# Nanobody substitutions against Ycf54

The target is Ycf54 from the PX clade.

Target sequence: MIIKKSKLSNDEKFVAKYYFVAASNKFLLLSEPLEEILRERVQHYKRIKKPIDFWLLRSPAFLQSEQMKEFKDSLANDCCAIVSTQQSFIVWLKLRLNHVAKGEFFAPTLDIPKPLSFDAKS

Starting nanobody, numbered sequentially along the chain: QVQLQESGGGLVQAGGSLRLSCAASGSVEDIFTADWDRQAPGKQRELVATISLGGRTNYADSVKGRFTISRDNAKNTVYLQMNSLKPEDTAVYYCNALILTLGGKPEFYWGQGTQVTVSS

Computed backbone of the complex, before any changes:
Amino acid sequence: MIIKKSKLSNDEKFVAKYYFVAASNKFLLLSEPLEEILRERVQHYKRIKKPIDFWLLRSPAFLQSEQMKEFKDSLANDCCAIVSTQQSFIVWLKLRLNHVAKGEFFAPTLDIPKPLSFDAKS
Amino acid sequence: QVQLQESGGGLVQAGGSLRLSCAASGSVEDIFTADWDRQAPGKQRELVATISLGGRTNYADSVKGRFTISRDNAKNTVYLQMNSLKPEDTAVYYCNALILTLGGKPEFYWGQGTQVTVSS
């Protein structure tokens, strides 16, 4: 995870860029290629002792942000996302998985204070 | 901290039934993919059954029609119903799963195993 320090007020905060693919819960959570992809990547990270830098989020809170307003308008109501700080993984996922939408955001910010939180509102 | 704990093993006569449970405890958001494996003395570990988050199942040929994997997501528990047990089903049964922990982090966990012994 790459974290950039920013000056957002008197508090020093580390802001990072996150990349994601998103689609309906039905598509992403029930897709066999996704389960196989995640299983293999977790096993690979364990072998090379690399900390996990990708996450699967149901109803991710960042999709309700002002940054994501136009993006969310193109998505189904019941969404989940695979998020990572590694752009290459997300680009690869976009190519590998049909019918997913790809995006990016910066967090933590006032609009997205917790990049990996989820929101039951969706 | 997430832990998987198997239970329900024991000694049973051939033709009998057992139900194994695999309970996930700790900071579990979802159990994604879960497997039951088994290992008999002197043999390689083999996959017995698998169940996806959406409930899709697969079985080893040796147990098809006799074993049923299922899950109760509200209890974070995966089950293996074993019917028409045979002496060759004798093994230590292991649960393992890809689990989404706090913040959607995917990690693998393994249980310690539960012994199943089928007498003739």

All structures and effects here are computed, with each outcome resting on a model's assessment of the interface rather than a measurement.

## Mutant 1

With R56K, G103S, K105F and P106G, the nanobody scores far below the starting design, which remains the current lead. The model cannot place the mutant reliably, so only the old contacts offer clues. Binder Arg56 forms a salt bridge with target Glu32, while in CDR3, Lys105 rests on target Ile52 and Pro106 on Val42 and Phe54. Trading proline for glycine may remove both packing and loop rigidity.

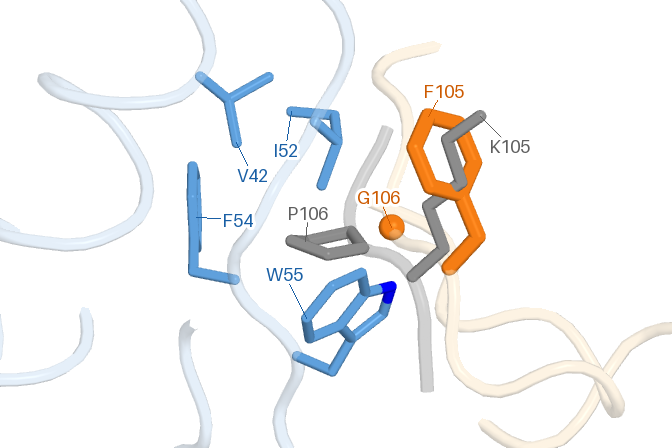
K105F and P106G on the lead's pose, with old side chains gray, new ones orange, and target Val42, Ile52, Phe54 and Trp55 blue. Dashes in these pictures mark polar contacts in a single prediction; the description keeps to bonds found in a majority of the models.

## Mutant 2

D35S, G103R, G104D and K105P together bring a large predicted loss. No dependable complex emerges. Serine cannot reproduce the salt bridge from binder Asp35 to target Arg39. The other substitutions may distort CDR3, where Gly104 makes a main-chain hydrogen bond with target Leu56.

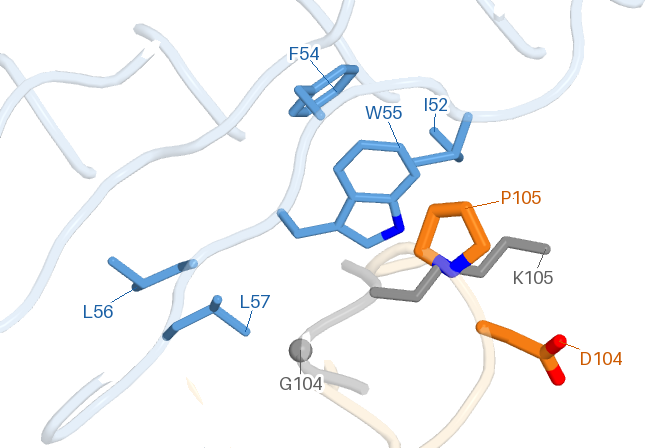
K105P and G104D on the lead's pose, near target Ile52, Trp55 and Leu56.

## Mutant 3

Combining F32W, T33L and G104V is expected to reduce affinity sharply. The binding geometry becomes uncertain. In the lead's CDR1, Phe32 lies against target Glu35, Leu38 and Leu56, and Thr33 hydrogen-bonds to Glu35. Tryptophan may be too bulky, leucine lacks the hydroxyl, and valine restricts the backbone at 104, but their effects cannot be separated.

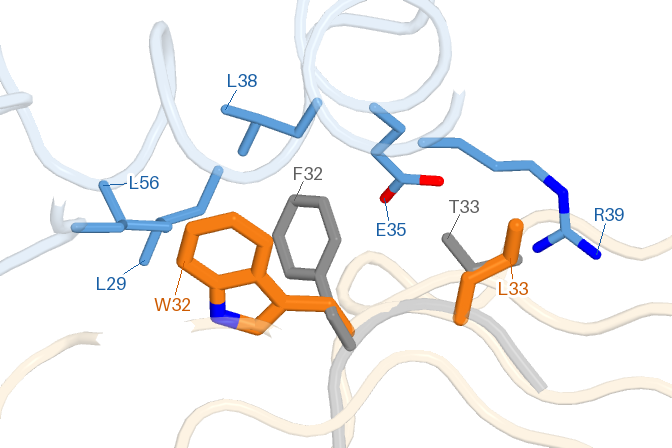
F32W and T33L on the lead's pose, beside target Glu35, Leu38 and Leu56.

## Mutant 4

D35Y alone underperforms the lead by a wide margin in silico. This one substitution leaves no credible pose. Binder Asp35 pairs with target Arg39, and tyrosine replaces its compact carboxylate with a neutral ring. Lost charge pairing, added bulk or both could be responsible.

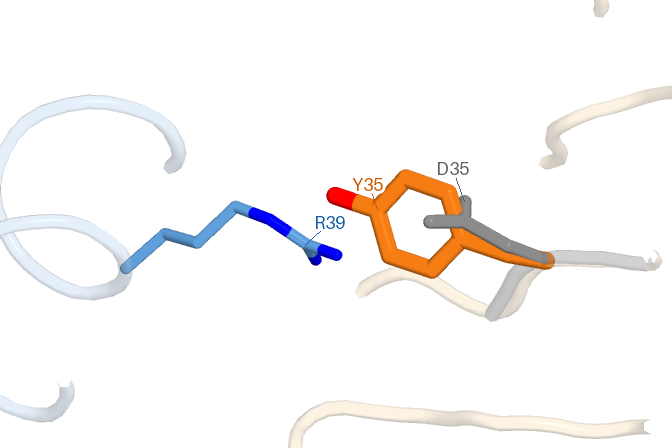
D35Y on the lead's pose, facing target Arg39.

## Mutant 5

The mutant carrying L53K, N96F, G104L and P106K is predicted to bind much more weakly. Its placement is unresolved. Lysines replace binder Leu53, which touches target Leu29, and Pro106, putting charge at nonpolar contacts. Binder Gly104 again gains a side chain, while Asn96 has no steady target contact to lose.

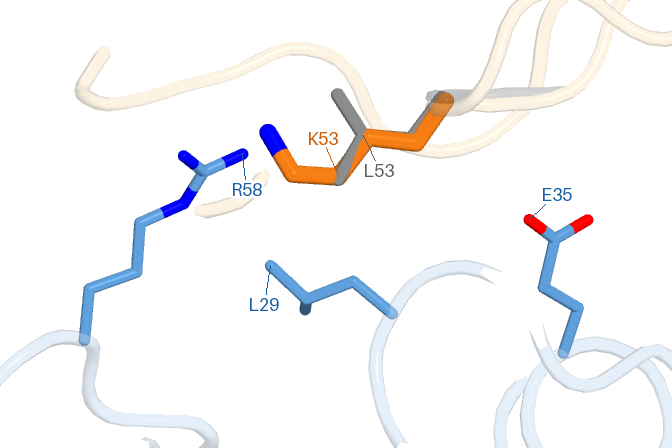
L53K on the lead's pose, near target Leu29, Glu35 and Arg58.

## Mutant 6

D30A, F32Q and T33Y score far below the lead. The model finds no trustworthy arrangement for this altered CDR1. Alanine cannot keep the salt bridge between binder Asp30 and target Arg58, glutamine offers target Leu38 and Leu56 a polar partner, and tyrosine may crowd target Glu35.

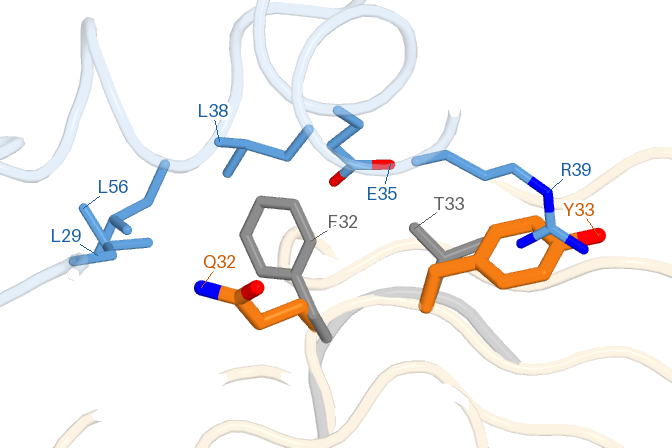
F32Q and T33Y on the lead's pose, near target Glu35, Leu38 and Leu56.

## Mutant 7

For S52Y, G104E and P106Y, the predicted loss is large. The complex is again poorly defined. Binder Ser52 only grazes target Glu35, yet there may be little room for tyrosine. Larger residues at 104 and 106 could also push CDR3 away from target Phe54 and Leu56.

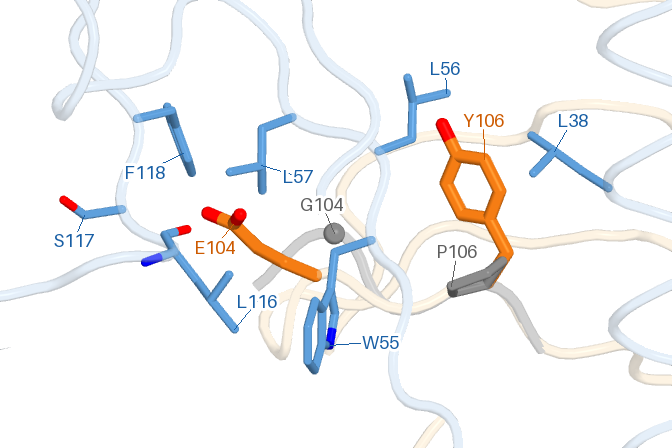
P106Y and G104E on the lead's pose, with target Leu38, Trp55, Leu56 and Leu57.

## Mutant 8

With T33I, G54S, E107D and F108L, the nanobody far outperforms the lead in silico and replaces it. Binder Ile33 exchanges threonine's hydrogen bond for packing against target Glu35, Glu36 and Arg39, whose side chains have nonpolar stems. Ser54 meets target Leu30, which glycine only brushed. Asp107 forms a salt bridge with target Lys46 that glutamate did not make, and Leu108 preserves phenylalanine's contacts with target Arg39, Val42 and Gln43.

Elsewhere, binder Leu53 settles against target Glu35, and Arg56 hydrogen-bonds to the backbone of target Leu30 and Glu32. The gain belongs to the substitutions as a group.

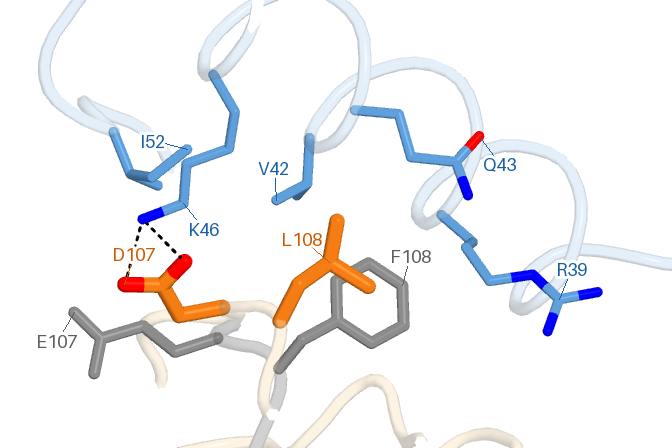
F108L and E107D beside target Arg39, Val42, Gln43 and Lys46.

## Mutant 9

F32W, P106L, D107E and L108F are expected to reduce affinity greatly. No reliable pose supports an explanation. Glu107 and Phe108 restore starting residues that allowed a defined complex, so suspicion falls more on tryptophan crowding target Leu38 and Leu56, or on the missing proline.

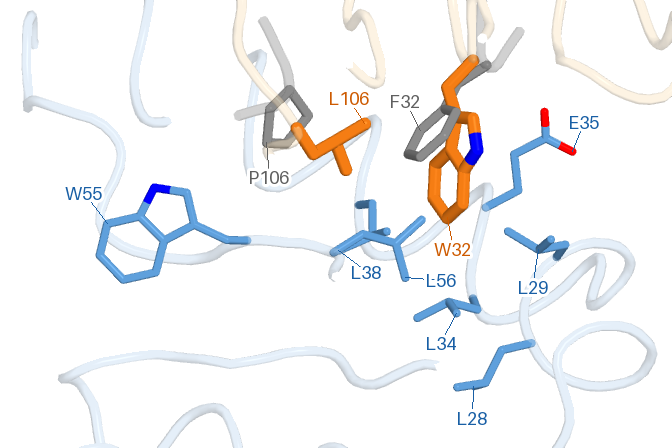
F32W and P106L, with target Glu35, Leu38, Trp55 and Leu56.

## Mutant 10

Introducing L53E, P106E and L108K gives a large predicted loss. The docking is uncertain, but electrostatics suggests a reason. Binder Glu53 would sit by the like-charged target Glu35, Lys108 by target Arg39, and Glu106 against the nonpolar target Val42 and Phe54.

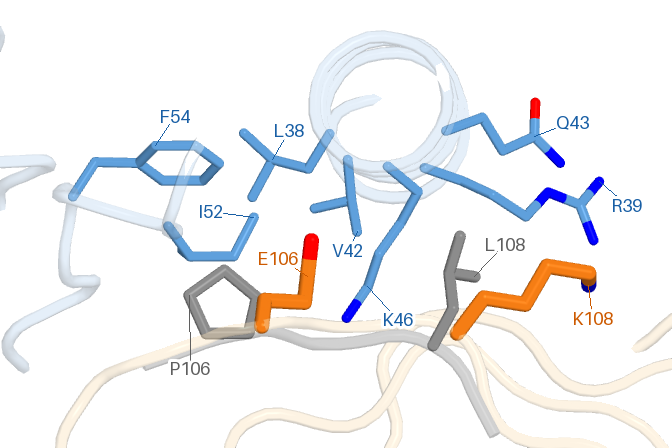
P106E and L108K on the lead's pose, near target Arg39, Val42 and Phe54.

## Mutant 11

A mutant with I33T, R56T and L108H underperforms badly in silico. It has no well-defined binding mode. Binder Arg56 now pairs with target Glu35 as well as bonding to the target backbone, and threonine lacks both the charge and the reach. Thr33 and His108 also make packing positions more polar, although the starting design tolerates Thr33.

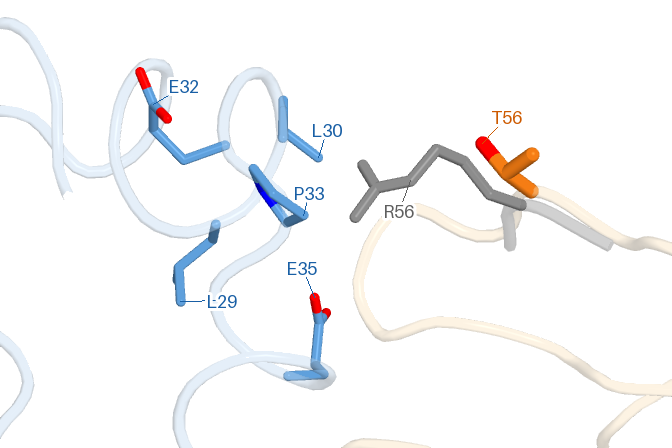
R56T on the lead's pose, near target Leu30, Glu32 and Glu35.

## Mutant 12

L53R, P106L, D107E and L108F together score far below the lead. The model settles on no clear complex. Binder Arg53 could in principle complement target Glu35, but the CDR3 substitutions repeat those of mutant 9. That shared set, which removes Pro106 and may disturb the bridge to target Lys46, is a plausible cause.

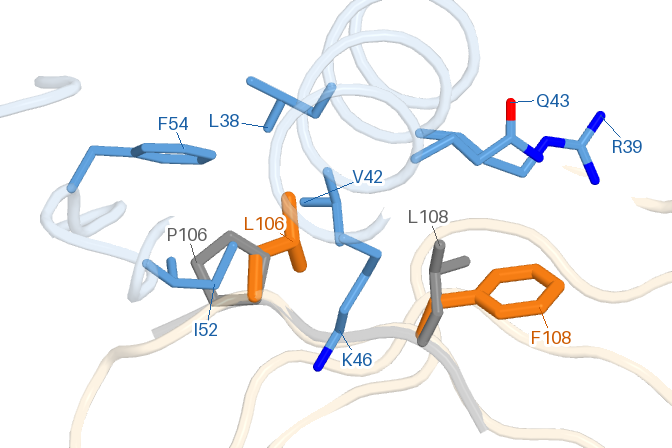
L108F and P106L on the lead's pose, beside target Arg39, Val42 and Phe54.

## Mutant 13

F32L alone is predicted to bind more tightly and becomes the current lead. Binder Leu32 only skims target Glu35, Leu38 and Leu56, where phenylalanine packed. Binder Ser52 now touches and hydrogen-bonds to Glu35, while Leu53 loses its contacts there and Arg56 loses its bond to the target Glu32 backbone. The smaller side chain may let the loops reseat, though these mixed changes do not clearly explain the gain.

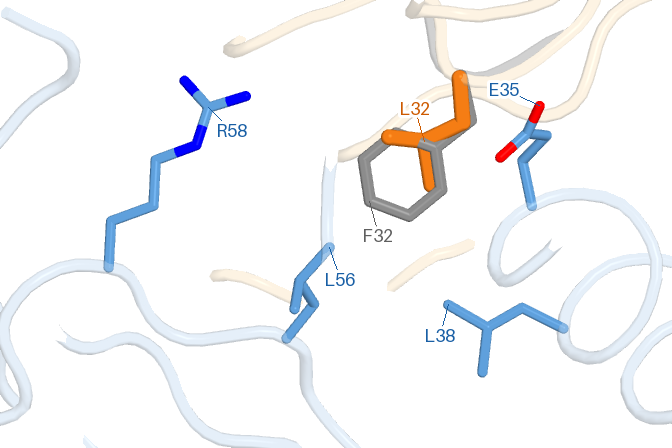
F32L beside target Glu35, Leu38 and Leu56.

## Mutant 14

E29L, T101L and G103N outperform the lead in silico, and all are carried forward. Binder Leu29 keeps glutamate's contact with target Phe118 and adds Ala120, a nonpolar patch that plausibly suits leucine better. Leu101 makes no lasting contact, and Asn103, like glycine, only brushes target Trp55, Leu57 and Phe118. Binder Lys105 gains a hydrogen bond to the target Ile52 backbone, while Pro106 leaves target Val42. No substitution can be credited individually.

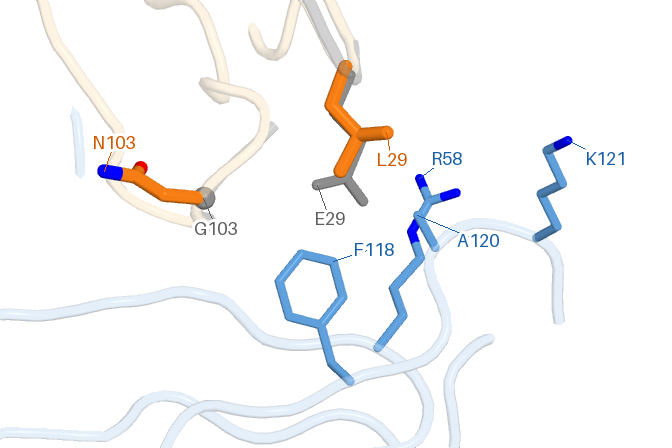
E29L and G103N near target Arg58, Phe118 and Ala120.

## Mutant 15

Together, L32I, L98Q, L100G and N103R are predicted to bind far more weakly. The pose cannot be trusted. In the lead, binder Leu98 lies against target Leu38, Arg39 and Val42, while Leu32 and Leu100 cover target Leu56. Polar glutamine at 98 and the loss of a side chain at 100 probably erode this hydrophobic center.

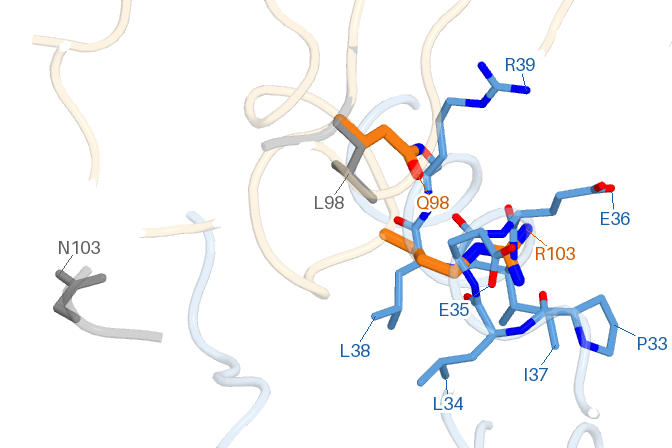
L98Q and N103R on the lead's pose, with target Glu35, Leu38 and Arg39.

## Mutant 16

L32N, I33Q, S54R and G104F produce a large predicted loss. No convincing complex forms in the model. Amides replace the CDR1 side chains that pack on target Leu56 and around Glu35, and arginine brings bulk and charge beside target Leu30. Phenylalanine at 104 may also obstruct the main-chain bond to Leu56.

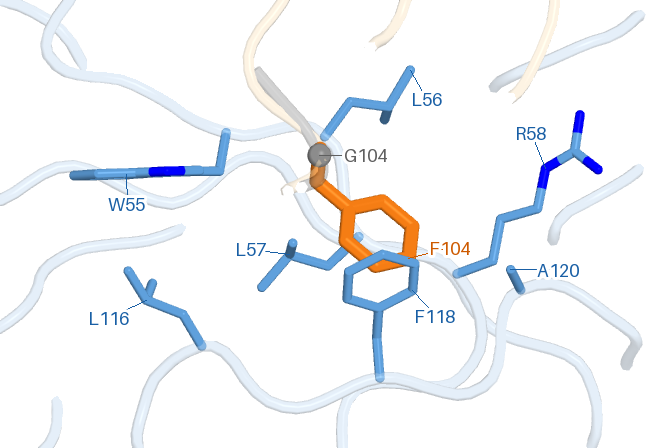
G104F on the lead's pose, near target Trp55, Leu56 and Leu57.

## What the predictions favor against Ycf54

Mutant 14 is the best design overall, scoring far above the start with a confidently modelled interface. It carries E29L, F32L, T33I, G54S, T101L, G103N, E107D and F108L.

Final sequence: QVQLQESGGGLVQAGGSLRLSCAASGSVLDILIADWDRQAPGKQRELVATISLSGRTNYADSVKGRFTISRDNAKNTVYLQMNSLKPEDTAVYYCNALILLLNGKPDLYWGQGTQVTVSS

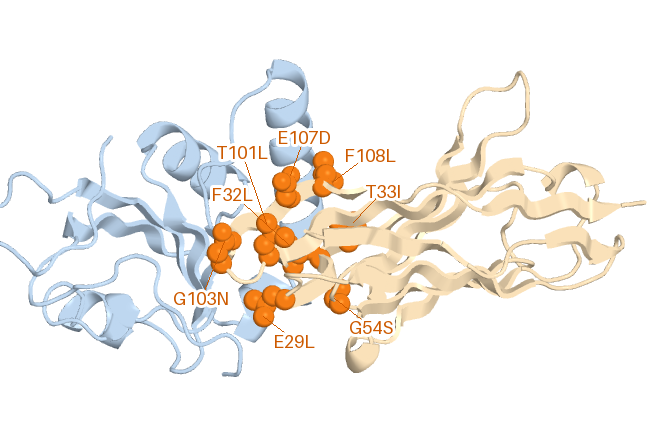
The final complex, with the target pale blue, the binder pale orange, and side chains that differ from the start as orange spheres.

The predictions favor aliphatic packing. Binder Ile33, Leu98 and Leu108 cover the target helix from Glu35 to Gln43, Leu32 and Leu100 meet target Leu56, and Leu29 reaches target Phe118 and Ala120. At 32, leucine is preferred to phenylalanine in a direct comparison.

Complementary charges accompany this packing. Binder Asp30, Asp35 and Asp107 pair with target Arg58, Arg39 and Lys46, respectively, and binder Arg56 pairs with target Glu35. Small serines at 52 and 54 fit against target Glu35 and Leu30.

In CDR3, the models favor keeping Gly104 bonded to the target Leu56 backbone, Lys105 against target Ile52 and Trp55, and Pro106 on target Phe54. Every mutant replacing Gly104 or Pro106 scores far lower, though always with other substitutions present. Tyrosine at 35 is the clearest change to avoid, while tryptophan at 32 and polar or charged replacements for the packing leucines are disfavored on combined substitutions only.